# Substitutions in a nanobody against dUTP diphosphatase

The starting design is a 112-residue nanobody that sits against a loop and strand of dUTP diphosphatase. Every structure here is modeled, so read each effect on binding as a prediction rather than a measurement.

Target: MQREVPMKLSPGAIAPERAHPSDAGADLRALEDHVIDPGFLKLIDTGVALKIPVGCVGLVYARSSMGKIRVTLANGTGVIDSDYRGNIKVMLVNEGNDPFVITKAETKIAQLVIVPIILANFMTLDSKWDDTVRGTGGFGSTGQ

Starting nanobody: EVQLVESGGGLVQAGGSLRLSCVASGIDISSHQMAWYRQPPGNERDWVATIKDGITVYADSVKGRFTVSRDNAKNTLYLQMNSLEPEDTATYYCWDRDAFIWGQGTLVTVSS

Predicted starting complex, target first:
């Protein structure tokens, strides 16, 4: 299912795009050139702002090609709320032994997936929990 | 079959110049981040210079004296070394950061 997502681009920014029509992730590219020294991190502006639909979230994931060259997202997965109107930014860390060079409008620095979510209202339950086969088991307890 | 081969090393007097070449075969390096490293005798391998597209970055010890460049038509990376000093004596290595491939190295000796 495809939905239109309104987008605002800073001058020189590249719109998120899929390499193949059925890919889950759309590539994000850097707005500016950057050099990240070994062991350092930088917050990289993509120049892309989105009006993500209410009831959805934008998830910013690492690209597998970046892990191969020892560049990772410092925060794991970025979470872009539906009411966020600023530019999407990607926090990269260079775990390599030499500078990592990002070239504007060319280097793919992350990928974006938009996902429907439940906006949960958390409530305290004052009645008995339901019993399940899993119960309170976790961390490898489902092998029975 | 994929390899990086350095050449152009040799003996040179202090104050002199050399140009090193690194020829890639079995892989296209035109879009890759490439670097030069050097290993002085009895020491660890140190980063020297990096090039990706039109962006170059240099270690402080070589800024203003060394220039990294490449010729994509020849699939070749270069290091122009000017104003050489005895402390520049090392084996120089070509490094492809994207492919995780080293060259075999070429020895540069700078005599006083």
């Amino acid at each position: 299912m495809q939905r239109e997502v309104p987008m605002k681009l800073s001058p020189g920014a590249i719109a998120p795009e899929r390499a193949h029509p059925s890919d889950a992730g759309a590539d994000l590219r850097a707005l500016e050139d950057h050099v990240i020294d070994p062991g350092f991190l930088k917050l990289i502006d993509t120049g892309v702002a989105l009006k993500i639909p209410v009831g959805c979230v934008g998830l910013v994931y690492a690209r597998s090609s970046m892990g191969k060259i020892r560049v990772t997202l410092a925060n794991g997965t970025g979470v872009i709320d539906s009411d966020y109107r600023g530019n999407i930014k990607v926090m990269l860390v260079n775990e390599g032994n030499d500078p990592f060079v990002i070239t504007k409008a060319e280097t793919k620095i992350a990928q974006l997936v938009i996902v429907p979510i439940i906006l949960a209202n958390f409530m305290t339950l004052d009645s008995k929990w339901d019993d399940t086969v899993r119960g309170t088991g976790g961390f490898g307890s489902t092998g029975q | 079959e994929v390899q990086l081969v350095e050449s152009g090393g040799g003996l040179v007097q202090a104050g002199g110049s050399l140009r090193l070449s690194c020829v890639a075969s079995g892989i296209d390096i035109s879009s890759h981040q490439m670097a030069w490293y050097r290993q002085p005798p009895g020491n660890e391998r140190d980063w020297v210079a990096t090039i990706k597209d039109g962006i170059t970055v240099y270690a402080d010890s070589v800024k203003g004296r060394f220039t990294v460049s490449r010729d994509n038509a020849k699939n070749t990376l270069y290091l122009q070394m000017n104003s050489l000093e005895p402390e520049d004596t090392a084996t120089y290595y070509c490094w492809d950061r994207d492919a995780f491939i080293w060259g075999q190295g070429t020895l540069v000796t700078v005599s006083s």

Numbering is sequential along each chain, not by an antibody scheme. The binder's framework residues Tyr37 and Trp47 rest against target Asp98, which forms a salt bridge with Arg97 of CDR3. CDR1 and CDR2 lie along the target from Pro99 to Thr107. Each mutant is compared with the parent sequence, the best design up to that point.

## I55L

Ile55 in CDR2 packs against target Asp33 and Val101. I55L renders the binder less potent in the prediction. The mutant has no dependable pose, so we can only infer that moving the side chain's branch point spoils the fit. Ile55 stays.

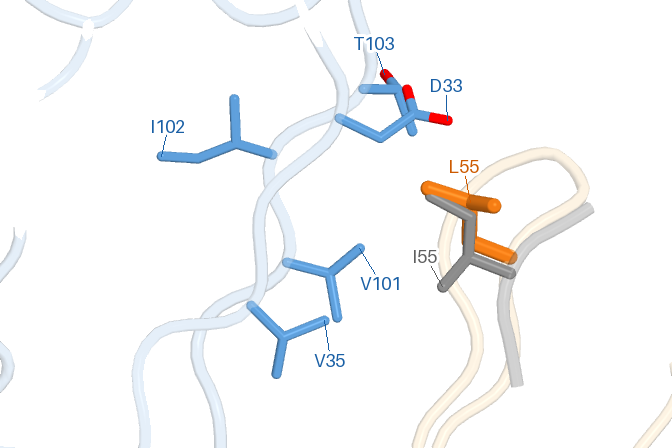
I55L near target Asp33 and Val101, with the old side chain gray, the new one orange and target residues blue. Here and below, any dashes link polar atoms that lie close in one sampled model; a bond that most other predictions lack is treated as absent in the text.

## V57H + D98A

Val57 in CDR2 packs on target Val35 and Pro99, while the binder's own Asp98, in CDR3, grazes target Lys68. Introducing V57H + D98A decreases predicted affinity, and neither is kept. No clear binding position emerges. Histidine may be too polar for that hydrophobic patch, but either substitution could be responsible.

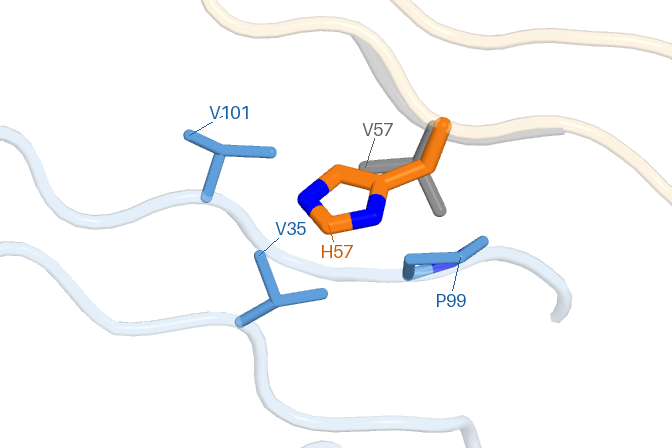
V57H laid onto the parent's pose, with target Val35, Pro99 and Val101.

## Q33M + I55K

Gln33 in CDR1 hydrogen-bonds to the backbone of target Pro99 and Val101, and binder Ile55 touches target Asp33 and Val101. When Q33M + I55K is introduced, modeled binding declines, so the parent stands. The pose is uncertain. Methionine cannot reproduce the amide's hydrogen bonds and lysine puts charge beside a valine; either might matter.

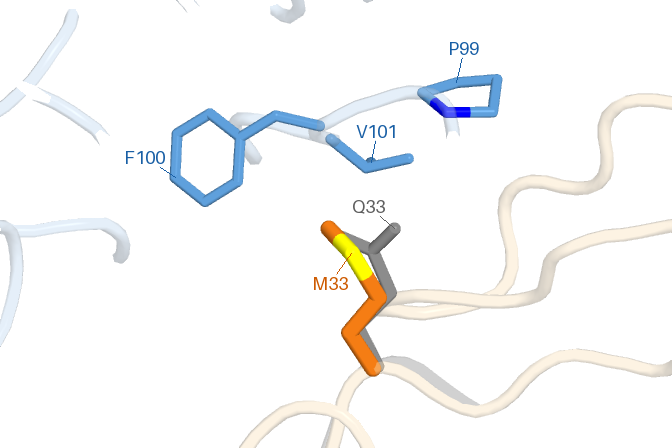
Q33M laid onto the parent's pose, with target Pro99, Phe100 and Val101.

## A35H

Ala35 in CDR1 scarcely reaches target Asp98. Computationally, the binder carrying A35H compares favorably with the parent sequence, and replaces it. His35 packs on that aspartate, probably filling spare room with a suitable polar partner. The gain comes despite lost hydrogen bonds from binder Gln33 to target Pro99 and from binder Lys52 to target Thr107.

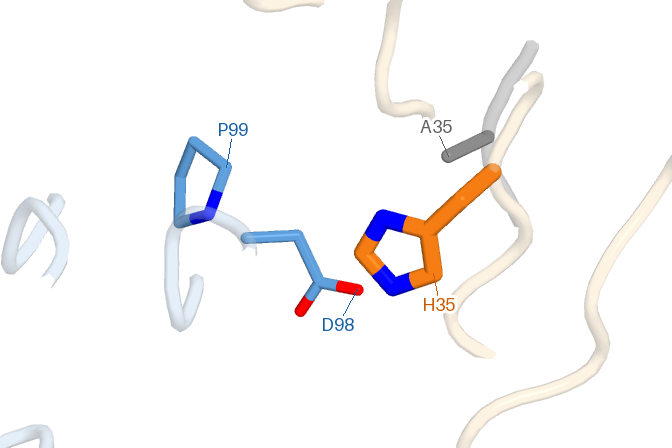
A35H beside target Asp98 and Pro99.

## D53E + V57S

Asp53 in CDR2 hydrogen-bonds to target Thr103 and lies near the like-charged target Glu106. Binder Val57 covers target Val35 and Pro99. If D53E + V57S were made, binding would probably be severely compromised, so both are dropped. The mutant cannot be placed reliably. Glutamate retains the potential repulsion and serine gives up hydrophobic surface, though their effects cannot be separated.

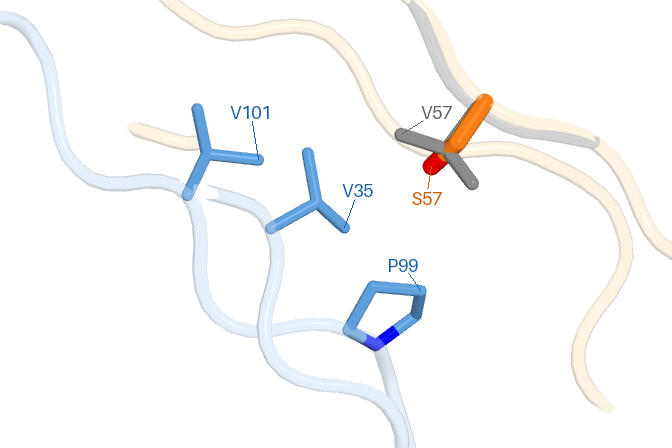
V57S laid onto the parent's pose, with target Val35, Pro99 and Val101.

## Q33T + D53I

Binder Gln33 now packs on target Phe100 and Val101 and bonds to the latter's backbone, while binder Asp53 bonds to target Thr103. The Q33T + D53I mutant probably binds far less strongly and is set aside. Its pose is unresolved. Threonine may be too short to reach the backbone, and isoleucine cannot hydrogen-bond through its side chain.

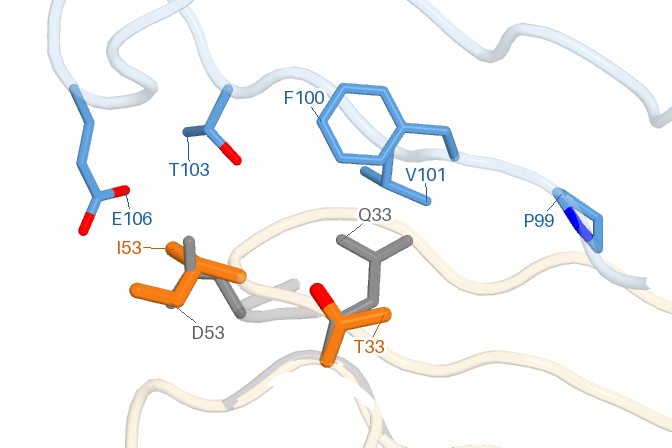
Q33T + D53I laid onto the parent's pose, with target Val101, Thr103 and Glu106.

## H35N + T50M

Binder His35 packs on target Asp98, and Thr50 in CDR2 brushes target Asp98, Pro99 and Val101. H35N + T50M is predicted to render the binder much less potent, and the parent remains. Without a trustworthy pose, lost histidine packing and crowding by methionine are both plausible causes.

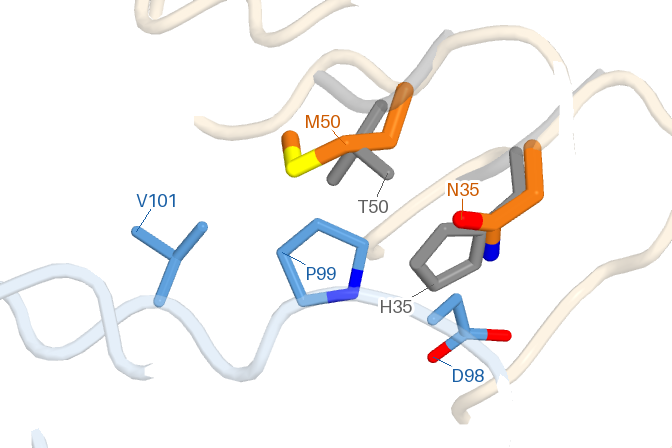
H35N + T50M near target Asp98, Pro99 and Val101.

## K52H + D53F

Lys52 in CDR2 packs on target Val101 and forms a salt bridge with target Glu106, while binder Asp53 bonds to target Thr103. Introducing K52H + D53F greatly increases predicted affinity, giving a new parent sequence.

His52 keeps the valine contact and takes over the Thr103 hydrogen bond. Phe53 packs on target Thr103 and Glu106, and binder Ile55 also reaches Thr103. Added packing and removal of an acid near Glu106 seem to outweigh the lost salt bridge, but the credit belongs to the pair.

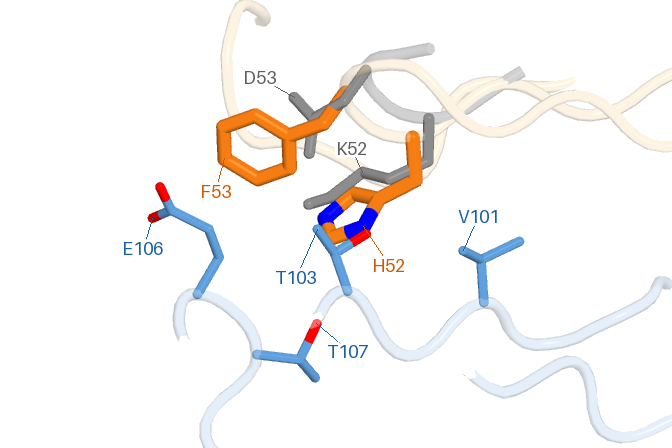
K52H + D53F with target Val101, Thr103, Glu106 and Thr107.

## T50N

Binder Thr50 lightly touches target Asp98, Pro99 and Val101. When T50N is introduced, computed binding declines, so threonine stays. Asn50 grazes only the latter two, and Trp95 in CDR3 loses a hydrogen bond to target Asp98. Position 50 may matter through how it accommodates its neighbors.

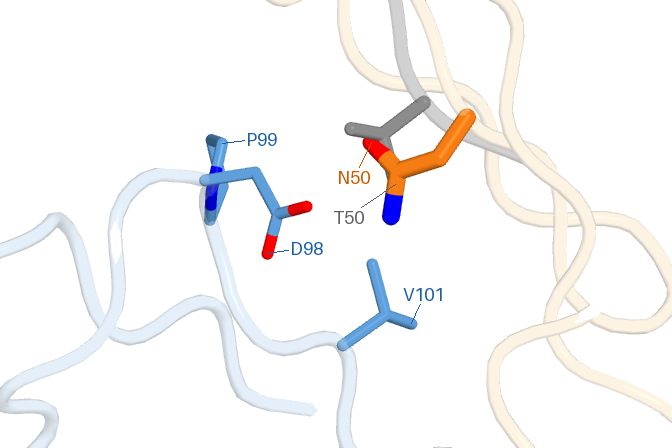
T50N near target Asp98, Pro99 and Val101.

## R97W + D98M

Besides its salt bridge, binder Arg97 hydrogen-bonds to target Asn94 and the backbone of target Ile69 and Asp98, and packs on target Ile69 and Phe100. Binder Asp98 makes a backbone hydrogen bond with target Lys68. Computationally, R97W + D98M compares very unfavorably with the parent, and is discarded.

Trp97 packs on target Ser65, Met66, Ile69 and Phe100 but replaces none of the polar bonds, and Met98 finds no stable contact. Binder Gln33 loses target Phe100, and binder Trp95 its bond to target Asp98. Losing the arginine network is the likeliest cause, though it is not isolated.

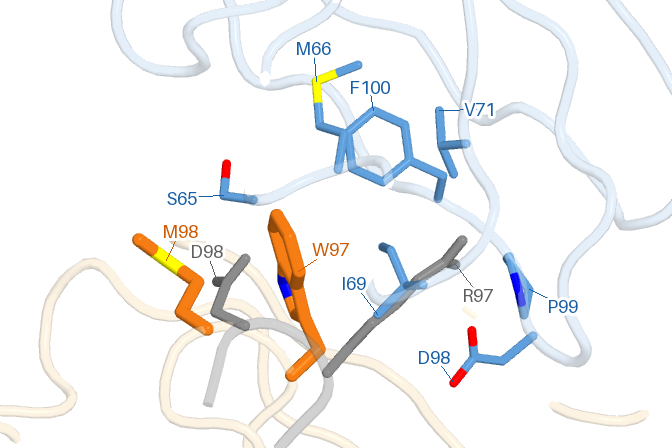
R97W + D98M with target Ser65, Met66, Ile69, Asp98 and Phe100.

## Q33N + F100Y

Binder Gln33 packs on target Phe100 and Val101 and bonds to the Val101 backbone. The binder's own Phe100, in CDR3, skims target Lys68. If Q33N + F100Y were made, binding would probably improve, so this becomes the parent sequence.

Asn33 keeps those contacts, Tyr100 lightly touches target Lys68 and Arg70, and binder His52 gains a bond to the target's Val101 backbone. The shorter amide may let His52 settle closer, but tyrosine could also contribute.

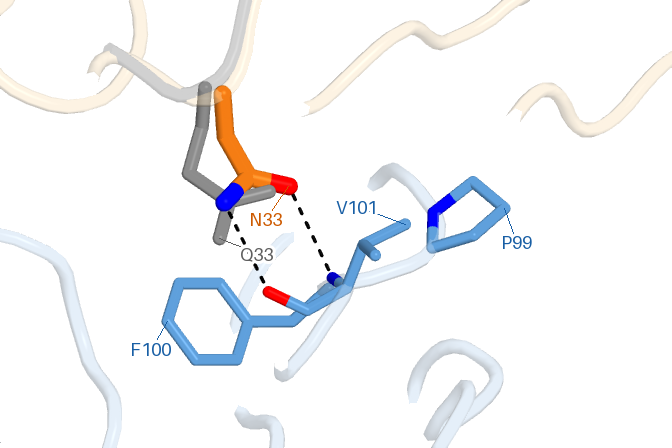
Q33N beside target Pro99, Phe100 and Val101.

## F53L

Binder Phe53 packs on target Thr103 and Glu106. The F53L mutant probably binds much less strongly, so phenylalanine stays. Leu53 touches the same residues, leaving the drop unexplained by contacts alone. A broad, flat ring may cover this loop better.

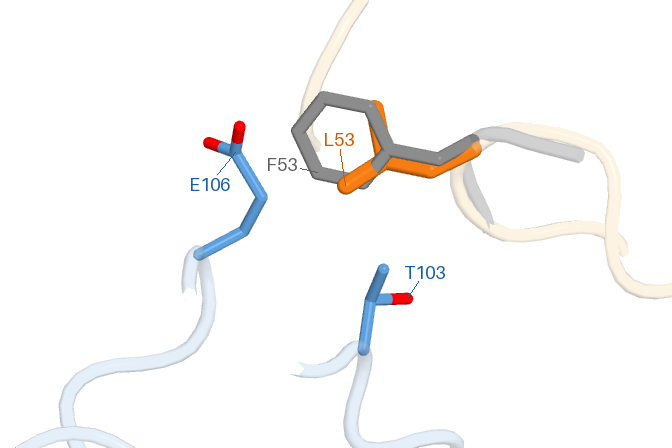
F53L against target Thr103 and Glu106.

## N33F + T50I

Binder Asn33 packs on target Phe100 and Val101 and bonds to the Val101 backbone; binder Thr50 grazes target Pro99 and Val101. N33F + T50I renders the binder far less potent in the model and is not kept.

Phe33 packs on target Val101 and Thr107, Ile50 on target Pro99, and binder Trp95 on target Ile69. However, the bond from position 33 disappears, binder His52 loses Val101, and Trp95 loses its bond to target Asp98. The new packing apparently cannot repay these losses.

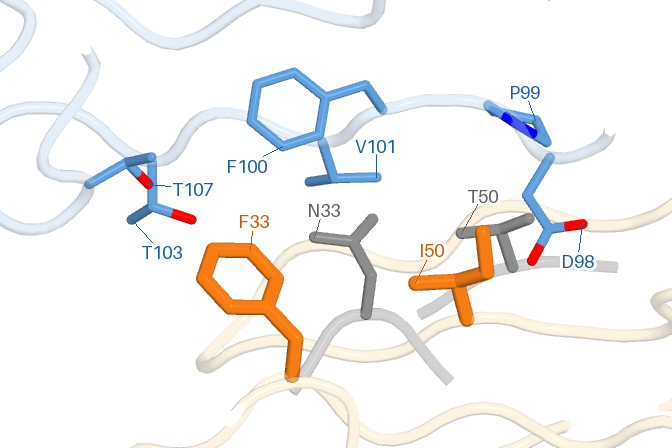
N33F + T50I with target Pro99, Val101 and Thr107.

## D98E

Binder Asp98 now only skims target Lys68 and Ile69. Introducing D98E leaves predicted affinity about unchanged, and the parent is retained. Glu98 keeps the charge and packs on target Ile69, a contact that seems to add little.

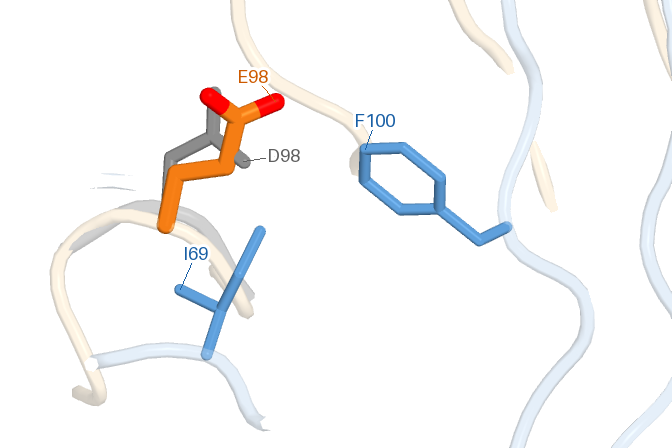
D98E near target Ile69 and Phe100.

## H52K + R97M

Binder His52 bonds to target Thr103 and the Val101 backbone, while binder Arg97 ties together target Ile69, Asn94 and Asp98. When H52K + R97M is introduced, modeled binding declines sharply, so both are rejected. No convincing pose is found. Methionine cannot form the salt bridge and lysine may not reproduce the histidine's bonds; both could contribute.

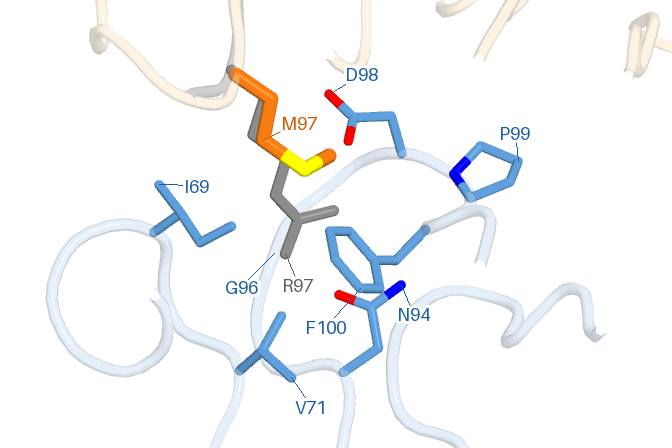
R97M laid onto the parent's pose, with target Ile69, Asn94, Asp98 and Phe100.

## T50L

Binder Thr50 makes slight contact with target Pro99 and Val101. Computationally, the binder carrying T50L compares very unfavorably with the parent, which stands. Leu50 packs on both residues, but binder Asn33 loses its packing on target Phe100 and Val101 and its backbone bond. As with T50N, replacing threonine appears to disturb a more valuable neighbor.

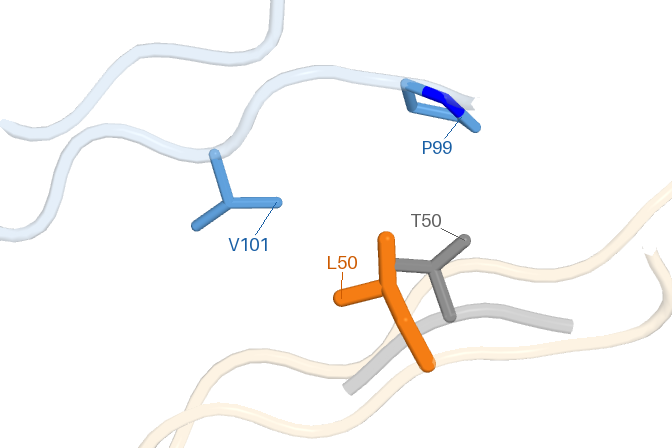
T50L against target Pro99 and Val101.

## The final design

The best design carries Q33N + A35H + K52H + D53F + F100Y. It is predicted to bind far better than the start, with moderate confidence in the modeled interface.

Final nanobody: EVQLVESGGGLVQAGGSLRLSCVASGIDISSHNMHWYRQPPGNERDWVATIHFGITVYADSVKGRFTVSRDNAKNTLYLQMNSLEPEDTATYYCWDRDAYIWGQGTLVTVSS

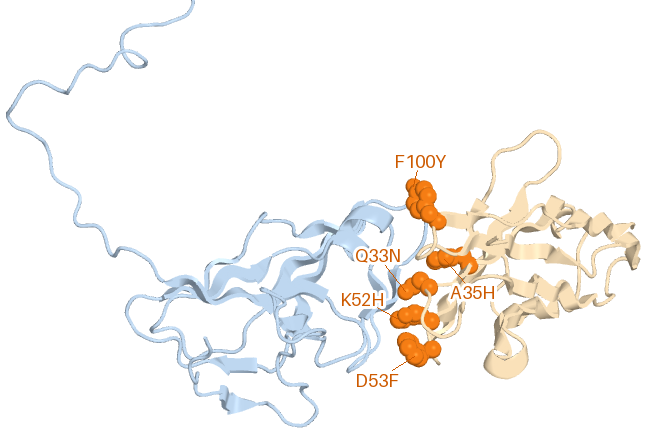
The final complex, with the target pale blue, the binder pale orange and side chains that differ from the start as orange spheres.

## What this target wants

The predictions favor surrounding target Asp98 with hydrogen-bonding partners, here binder His35, Tyr37, Trp95 and the positively charged Arg97, with Trp47 packing alongside. Along the adjoining target strand, they favor a short amide at binder position 33 and histidine at 52, both bonding to the Val101 backbone. An aromatic ring at binder position 53 suits target Thr103 and Glu106, while the branched, hydrophobic Ile55 and Val57 cover target Val101, Val35 and Pro99.

The predictions argue against replacing binder Thr50, using leucine at 53 or 55, or trading the polar bonds at 33 and 97 for hydrophobic bulk, although those trades appear only alongside other substitutions. Binder position 98 accepts either acidic side chain. Extra packing is not expected to help when it costs a neighbor its hydrogen bonds to the target's Asp98 or Val101.